# Mutating an antibody Fv against NrdH-redoxin

The target is NrdH-redoxin from a Flavobacteriales bacterium: MERIIMYGTTWCGDCVRAKAVFDHYKIDYDFVNIEEDEMAAKKVMEINNGKRVVPTLIIGKVPYTNPSYSELQELIQPYISKED

The starting antibody Fv is: VH: QVQLTESGPGLVAPSQSLSITCTVSGFSLTEYVVHWVRQPPGKGLEWLVVIYPNGKAYYNSALKSRLSISKDNSKSQVFLKMNSLQTDDTAMYYCARLEEDGYWGQGTTLTVSS VL: DIELTQSPATLSVTPGDSVSLSCRASQSIDADLHWYQQKSHESPRLLIKYAELLNSGIPSRFSGSGSGTDFTLSINSVETEDFGMYFCQQLYSAPYTFGGGTKLEIK

Antibody residues carry the label HC (heavy chain) or LC (light chain) and are numbered sequentially along each chain. All structures and effects on binding described here come from computation, not experiment.

## The site

The heavy chain meets a target loop bearing Thr10 and Trp11, near the acidic Glu35 and Glu36, while CDR-H3 rests against target Val16 and Lys19. The light chain covers a helical target surface that includes charged Arg17, nonpolar Ala20 and Val21, and the rings of His24 and Tyr69.

Each mutant is compared with the working design, the best so far, which at first is the starting Fv.

## HC Tyr32→Val and LC Tyr50→Trp

HC Tyr32→Val with LC Tyr50→Trp gives a predicted loss. In CDR-L2, LC Tyr50 lies against target Arg17, Ala20 and Tyr69 and hydrogen-bonds to the Arg17 backbone. Tryptophan, bulkier and without the hydroxyl, gives up that bond and the Ala20 contact. In CDR-H1, HC Val32 only grazes target Trp11, where tyrosine had no stable contact. New contacts elsewhere apparently do not compensate.

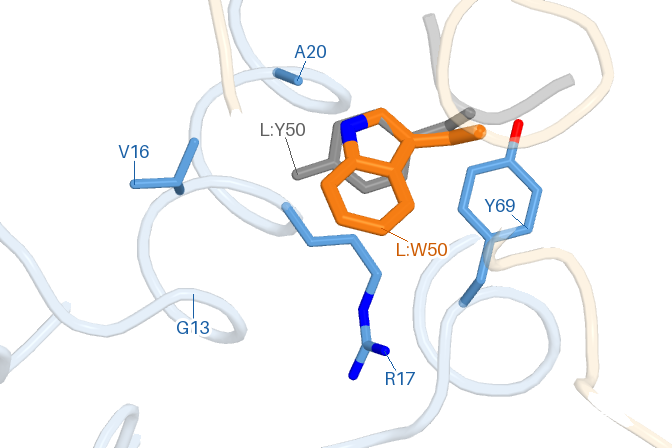
LC Tyr50→Trp is shown with the old side chain gray, the new one orange, and target residues, including Arg17, Ala20 and Tyr69, blue. These views use one predicted model apiece and draw its polar contacts as dashes; the discussion ignores those that don't recur across predictions.

## LC Asp30→Glu and LC Leu53→Met

A large predicted loss follows LC Asp30→Glu and LC Leu53→Met. In CDR-L1, LC Asp30 forms a salt bridge with target Arg17, while LC Leu53 in CDR-L2 sits against target Val21 and His24. Both replacements keep the general chemistry but lengthen the side chain. The mutant cannot be placed reliably on the target, so poor fit is only a possible explanation.

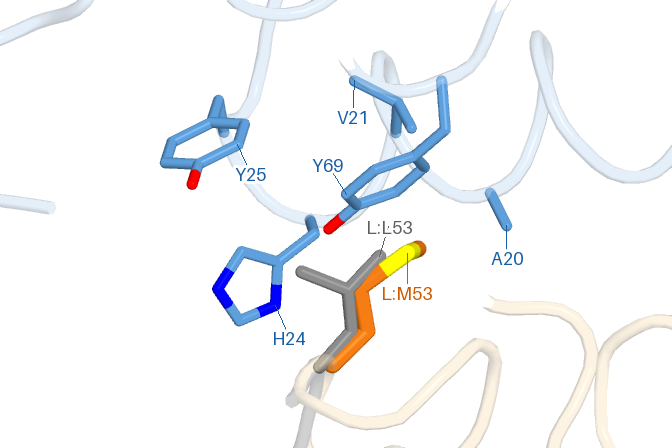
LC Leu53→Met is overlaid on the earlier pose, beside target Val21 and His24.

## LC Tyr50→Ile and LC Leu53→Tyr

Pairing LC Tyr50→Ile with LC Leu53→Tyr brings a predicted loss. LC Tyr53 keeps the leucine's contacts and adds hydrogen bonds to target Tyr69 and Gln73. However, LC Ile50 retains only the packing against target Arg17, and the LC Asp30 salt bridge disappears, as does neighboring packing on target Tyr69. New hydrogen bonds need not outweigh the contacts lost around them.

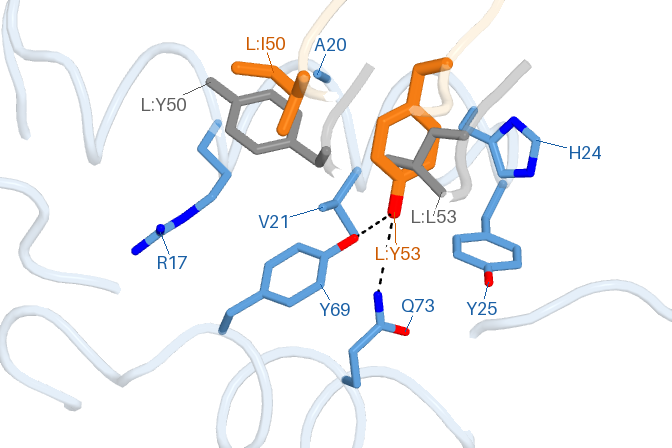
LC Leu53→Tyr and LC Tyr50→Ile appear with target Arg17, His24, Tyr69 and Gln73.

## HC Glu31→Leu and HC Val33→Asn

HC Glu31→Leu and HC Val33→Asn, both in CDR-H1, produce a predicted gain. Leucine preserves the backbone hydrogen bond to target Thr10 while removing a negative charge near target Glu36. Asparagine turns valine's marginal contact with target Trp11 into a hydrogen bond to its backbone. Less repulsion, the new bond or both may be responsible. Both mutations enter the working design.

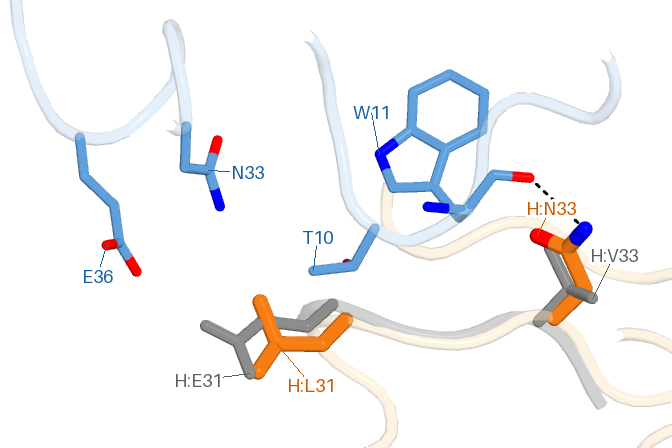
HC Glu31→Leu and HC Val33→Asn are drawn near target Thr10, Trp11 and Glu36.

## HC Leu31→Glu, HC Tyr32→Asp, HC Asn33→Val and HC Glu100→Tyr

The reversions HC Leu31→Glu and HC Asn33→Val, joined by HC Tyr32→Asp and HC Glu100→Tyr, yield a predicted loss. The antibody shifts on the target. HC Asp32 gains a salt bridge to target Lys19, and HC Tyr100 extends its position's packing from target Lys19 to Ala20. The hydrogen bonds to target Thr10, Trp11 and the Arg17 backbone vanish, plausibly costing more than these additions supply.

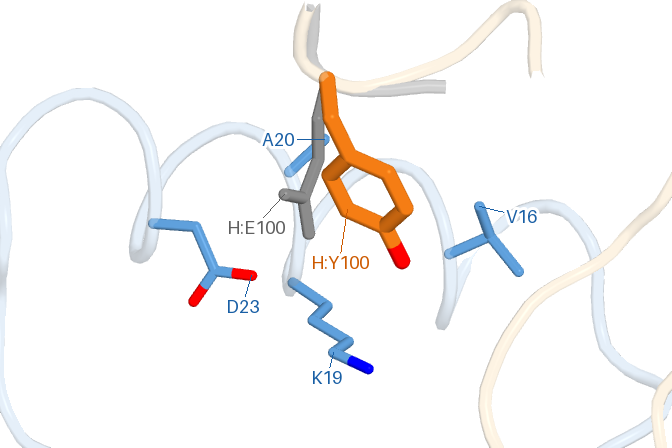
HC Glu100→Tyr is shown near target Lys19 and Ala20, with the old binder overlaid on the new pose.

## HC Tyr52→Glu, HC Asn54→His, LC Glu52→Asp and LC Asn55→Glu

Together, HC Tyr52→Glu, HC Asn54→His, LC Glu52→Asp and LC Asn55→Glu give a predicted gain. In CDR-H2, HC Glu52 still lies against target Trp11, and HC His54 hydrogen-bonds to target Glu35, where asparagine had no lasting partner. The shorter LC Asp52 keeps the hydrogen bond to target Tyr69 but not the packing. LC Glu55 makes no stable contact.

Elsewhere, LC Asp32 gains a salt bridge to target Arg17 as LC Tyr50 loses its hydrogen bond. The new polar pairs may explain the result, though no mutation is isolated. All four are carried forward.

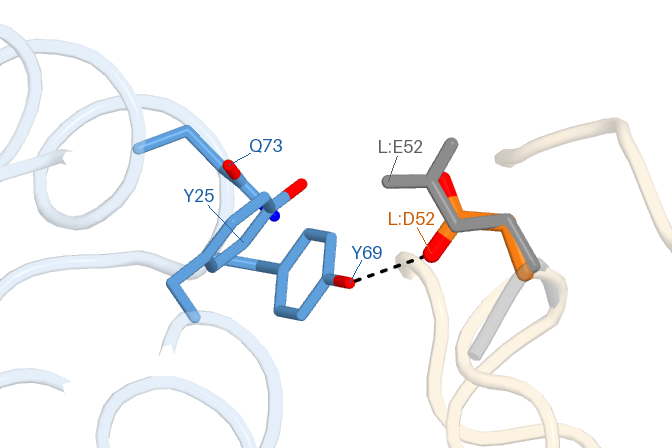
LC Glu52→Asp appears beside target Tyr25, Tyr69 and Gln73.

## HC Glu52→Phe, HC Glu99→Phe, LC Tyr50→Trp and LC Leu53→Phe

With HC Glu52→Phe, HC Glu99→Phe, LC Tyr50→Trp and LC Leu53→Phe, the predicted loss is large. HC Phe52 stays on target Trp11, while HC Phe99 trades target Val16 for Gly13. LC Trp50 exchanges target Tyr69 for Val16, and LC Phe53 picks up that tyrosine. Every ring finds a contact, yet the LC Asp30 salt bridge breaks, suggesting that the added bulk disturbs the fit around target Arg17.

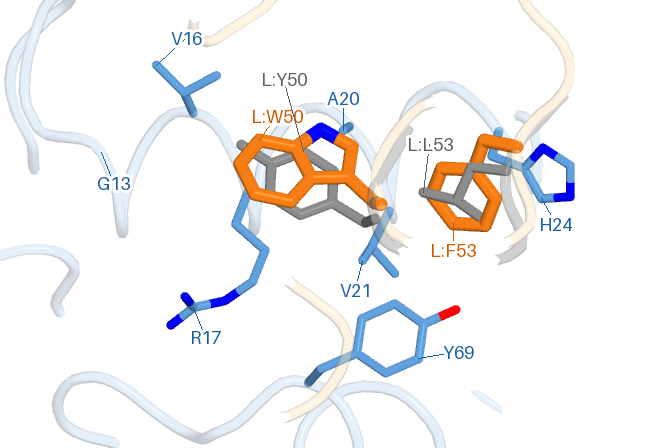
LC Leu53→Phe and LC Tyr50→Trp are drawn with target Val16, Arg17, His24 and Tyr69.

## HC Glu99→Asp and LC Asp30→Asn

HC Glu99→Asp plus LC Asp30→Asn leads to a large predicted loss. The shortened CDR-H3 side chain now only brushes target Val16 and the Thr10–Trp11 loop. Neutral LC Asn30 cannot form a salt bridge to target Arg17, and the bridge from LC Asp32 goes too. Losing both charge pairs is a likely contributor.

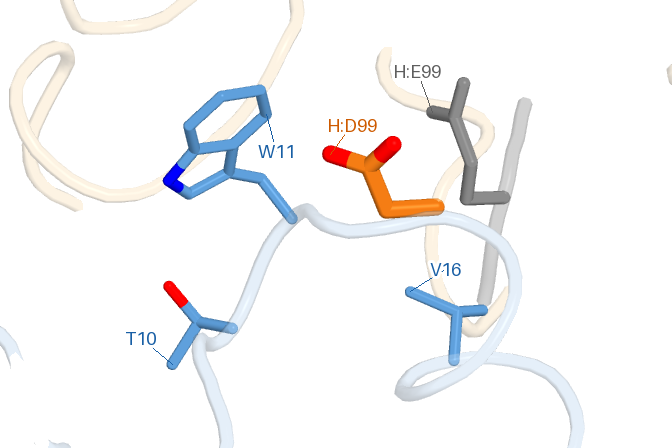
HC Glu99→Asp is shown with target Thr10, Trp11 and Val16.

## LC Asp32→Glu and LC Tyr50→Pro

The outcome of LC Asp32→Glu and LC Tyr50→Pro is a large predicted loss. LC Glu32 keeps the salt bridge to target Arg17 but lies near the like charge of target Asp14. LC Pro50 still touches target Arg17 and Tyr69 but misses Ala20. Proline may also strain the loop, as these modest contact changes do not fully explain the result.

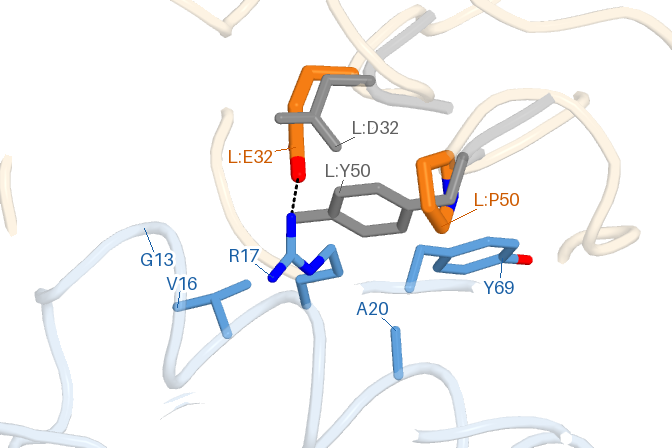
LC Tyr50→Pro and LC Asp32→Glu appear near target Arg17, Ala20 and Tyr69.

## HC Glu99→Met and LC Leu53→Ser

Combining HC Glu99→Met and LC Leu53→Ser causes a large predicted loss. In the working design, HC Glu99 rests on target Val16, and LC Leu53 covers target Ala20, Val21 and His24. Small, polar serine probably suits that largely nonpolar patch poorly, but there is no dependable model of the mutant complex to confirm this.

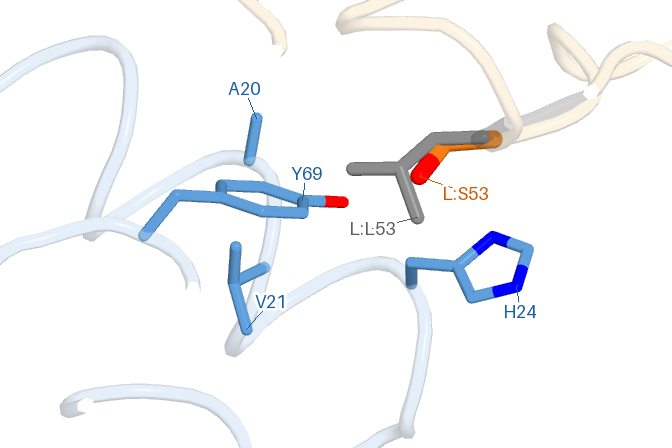
LC Leu53→Ser is superimposed on the earlier pose, near target Ala20, Val21 and His24.

## HC Tyr32→Ile and HC Glu99→Gly

A predicted gain comes from HC Tyr32→Ile and HC Glu99→Gly. Isoleucine gives up tyrosine's faint contacts with target Thr10 and Trp11. Glycine only skims target Val16, against which HC Glu100 now packs. The contacts offer no clear explanation, although glycine's flexibility or the removal of a charge might help CDR-H3 settle. The working design takes both mutations.

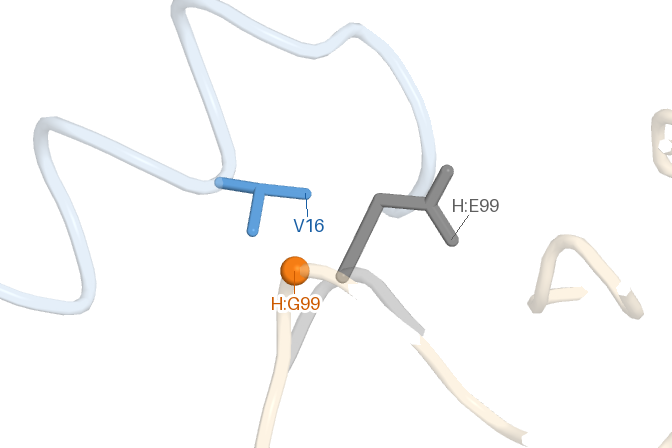
HC Glu99→Gly is drawn beside target Val16.

## LC Leu53→Ser and LC Leu54→Phe

The adjacent mutations LC Leu53→Ser and LC Leu54→Phe bring a large predicted loss. LC Leu54 only grazes target His24, whereas LC Leu53 covers it along with target Ala20 and Val21. That makes serine the likelier cause, though the mutant has no reliable binding geometry to inspect.

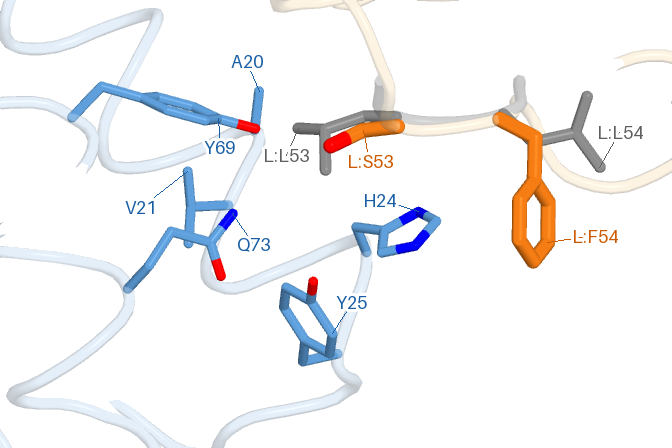
LC Leu53→Ser and LC Leu54→Phe are overlaid on the earlier pose, by target Ala20, Val21 and His24.

## HC His54→Arg and LC Leu53→Ser

For HC His54→Arg with LC Leu53→Ser, the predicted loss is again large. In the working design, HC His54 lies against target Trp11 and Glu35 and hydrogen-bonds to the latter. Arginine could in principle pair with that glutamate, but no trustworthy complex emerges. Serine at LC 53 has now fared badly with three different partners, so little can be concluded about arginine.

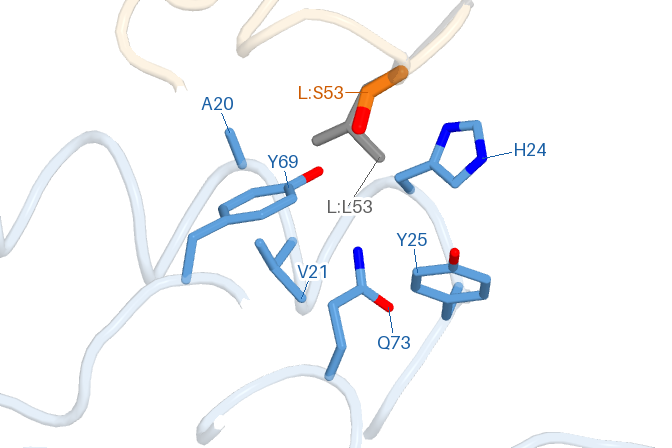
LC Leu53→Ser is placed on the earlier pose, with target Ala20, Val21, His24 and Tyr69.

## HC His54→Asp and LC Glu55→Gln

HC His54→Asp and LC Glu55→Gln result in a predicted loss. Aspartate loses histidine's contacts with target Trp11 and Glu35, and its charge would be expected to repel the glutamate. LC 55 has no stable target contact before or after, which points to the heavy-chain mutation without proving it responsible.

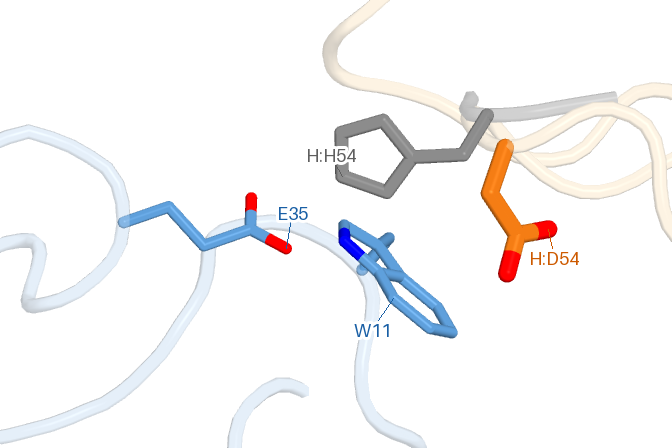
HC His54→Asp appears with target Trp11 and Glu35.

## LC Tyr50→Val and LC Leu53→Tyr

A large predicted loss accompanies LC Tyr50→Val and LC Leu53→Tyr. Valine is probably too small to span target Arg17, Ala20 and Tyr69 as LC Tyr50 does, and a ring in place of the nearby leucine does not rescue the mutant. Its placement is too uncertain to assign new contacts.

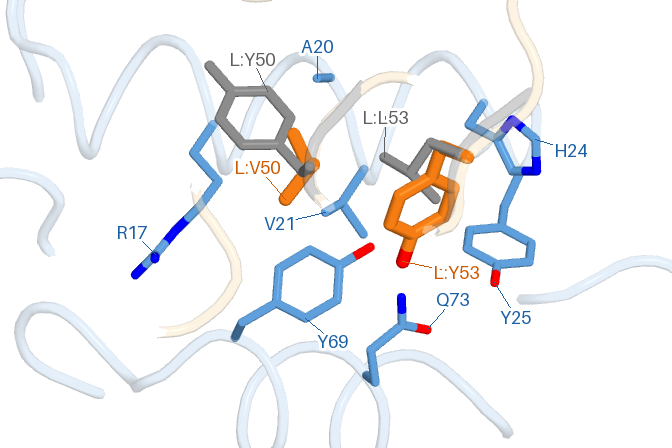
LC Leu53→Tyr and LC Tyr50→Val are overlaid on the earlier pose, near target Arg17, Ala20, His24 and Tyr69.

## HC Pro53→Trp and LC Ala31→Ile

Introducing HC Pro53→Trp and LC Ala31→Ile gives a large predicted loss. Each original residue is compact and meets an aromatic ring, HC Pro53 at target Trp11 and LC Ala31 at target Tyr69. Larger side chains may crowd these rings, although the mutant yields no credible complex in which to check.

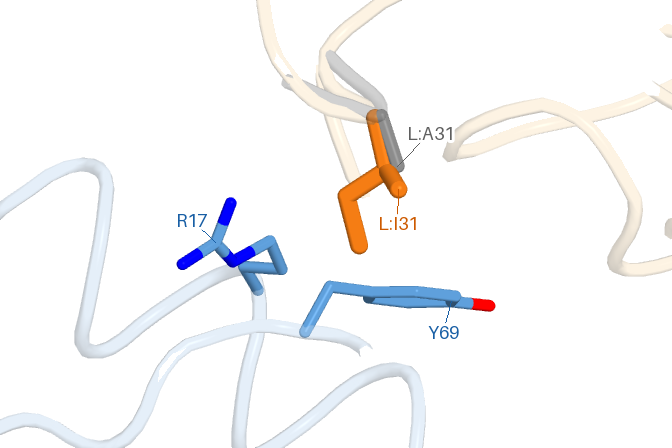
LC Ala31→Ile is superimposed on the earlier pose, beside target Arg17 and Tyr69.

## HC Pro53→Asn and LC Asp30→Ser

HC Pro53→Asn with LC Asp30→Ser also produces a large predicted loss. Asparagine replaces the rigid ring that meets target Trp11, and serine removes a charge paired with target Arg17. Either could matter, and the mutant's position on the target is unresolved.

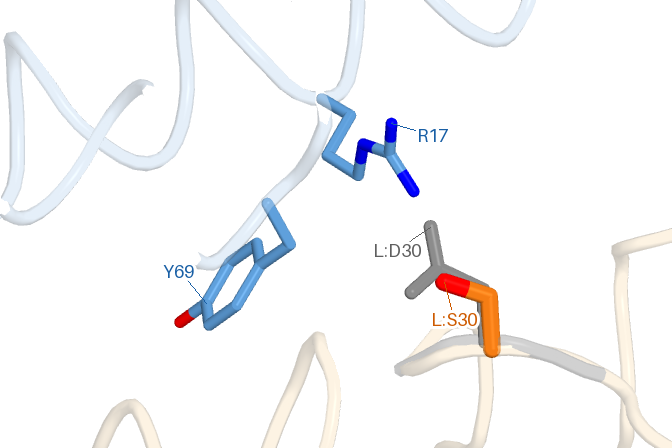
LC Asp30→Ser is placed on the earlier pose, next to target Arg17 and Tyr69.

## HC Pro53→Met and LC Tyr50→Ile

The mutant carrying HC Pro53→Met and LC Tyr50→Ile shows a large predicted loss. Both new side chains are hydrophobic, but they lack the ring shapes that met target Trp11 and the target surface around Arg17. Shape may count for more than hydrophobicity here, though no reliable structure supports that inference.

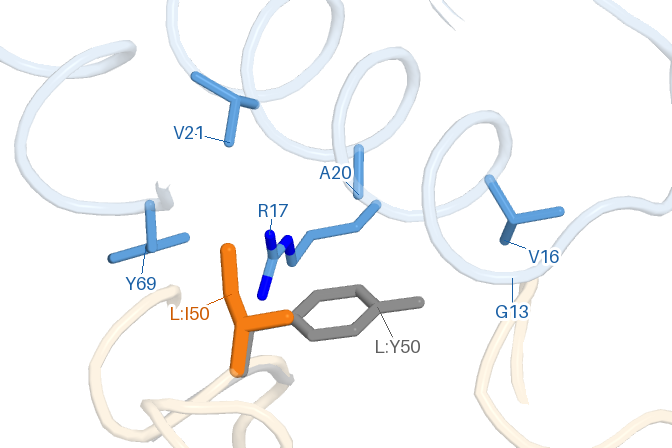
LC Tyr50→Ile is overlaid on the earlier pose, among target Arg17, Ala20 and Tyr69.

## The resulting design

The best design overall is: VH: QVQLTESGPGLVAPSQSLSITCTVSGFSLTLINVHWVRQPPGKGLEWLVVIEPHGKAYYNSALKSRLSISKDNSKSQVFLKMNSLQTDDTAMYYCARLGEDGYWGQGTTLTVSS VL: DIELTQSPATLSVTPGDSVSLSCRASQSIDADLHWYQQKSHESPRLLIKYADLLESGIPSRFSGSGSGTDFTLSINSVETEDFGMYFCQQLYSAPYTFGGGTKLEIK

It carries HC Glu31→Leu, Tyr32→Ile, Val33→Asn, Tyr52→Glu, Asn54→His and Glu99→Gly, together with LC Glu52→Asp and Asn55→Glu. Its predicted gain over the start is large, and its interface is modelled with confidence.

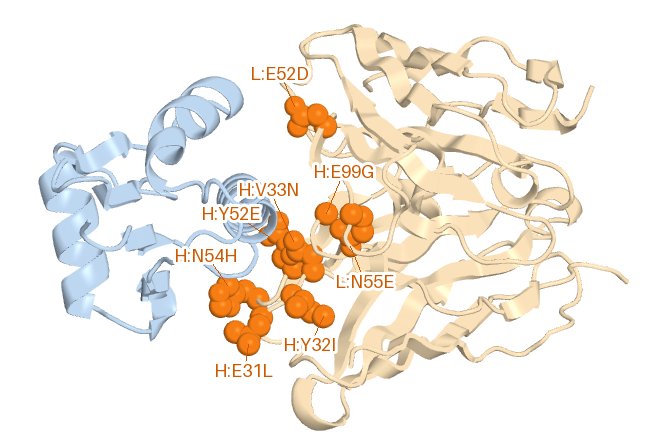
The whole final complex shows the target pale blue, the binder pale orange, and side chains that differ from the start as orange spheres.

## What this target wants from a binder

On the target helices, the predictions favor short acidic side chains at LC 30 and 32 for target Arg17, tyrosine at LC 50 across target Arg17, Ala20 and Tyr69, and leucine at LC 53 over target Ala20, Val21 and His24. Small LC Ala31 and hydrogen-bonding LC Asp52 complete the setting for target Tyr69.

Around target Trp11, they favor an uncharged residue at HC 31, asparagine at HC 33 to bond with the target backbone, proline at HC 53 for packing, and histidine at HC 54 to reach target Glu35. Glycine is accommodated at HC 99, with HC Glu100 covering target Val16.

Because the mutations come in groups, these preferences remain inferences. The predictions argue against placing acids beside target Glu35 and Glu36, removing the charge partners of target Arg17, replacing LC Tyr50 or HC Pro53, putting serine at LC 53, and adding bulk at the expense of established polar contacts.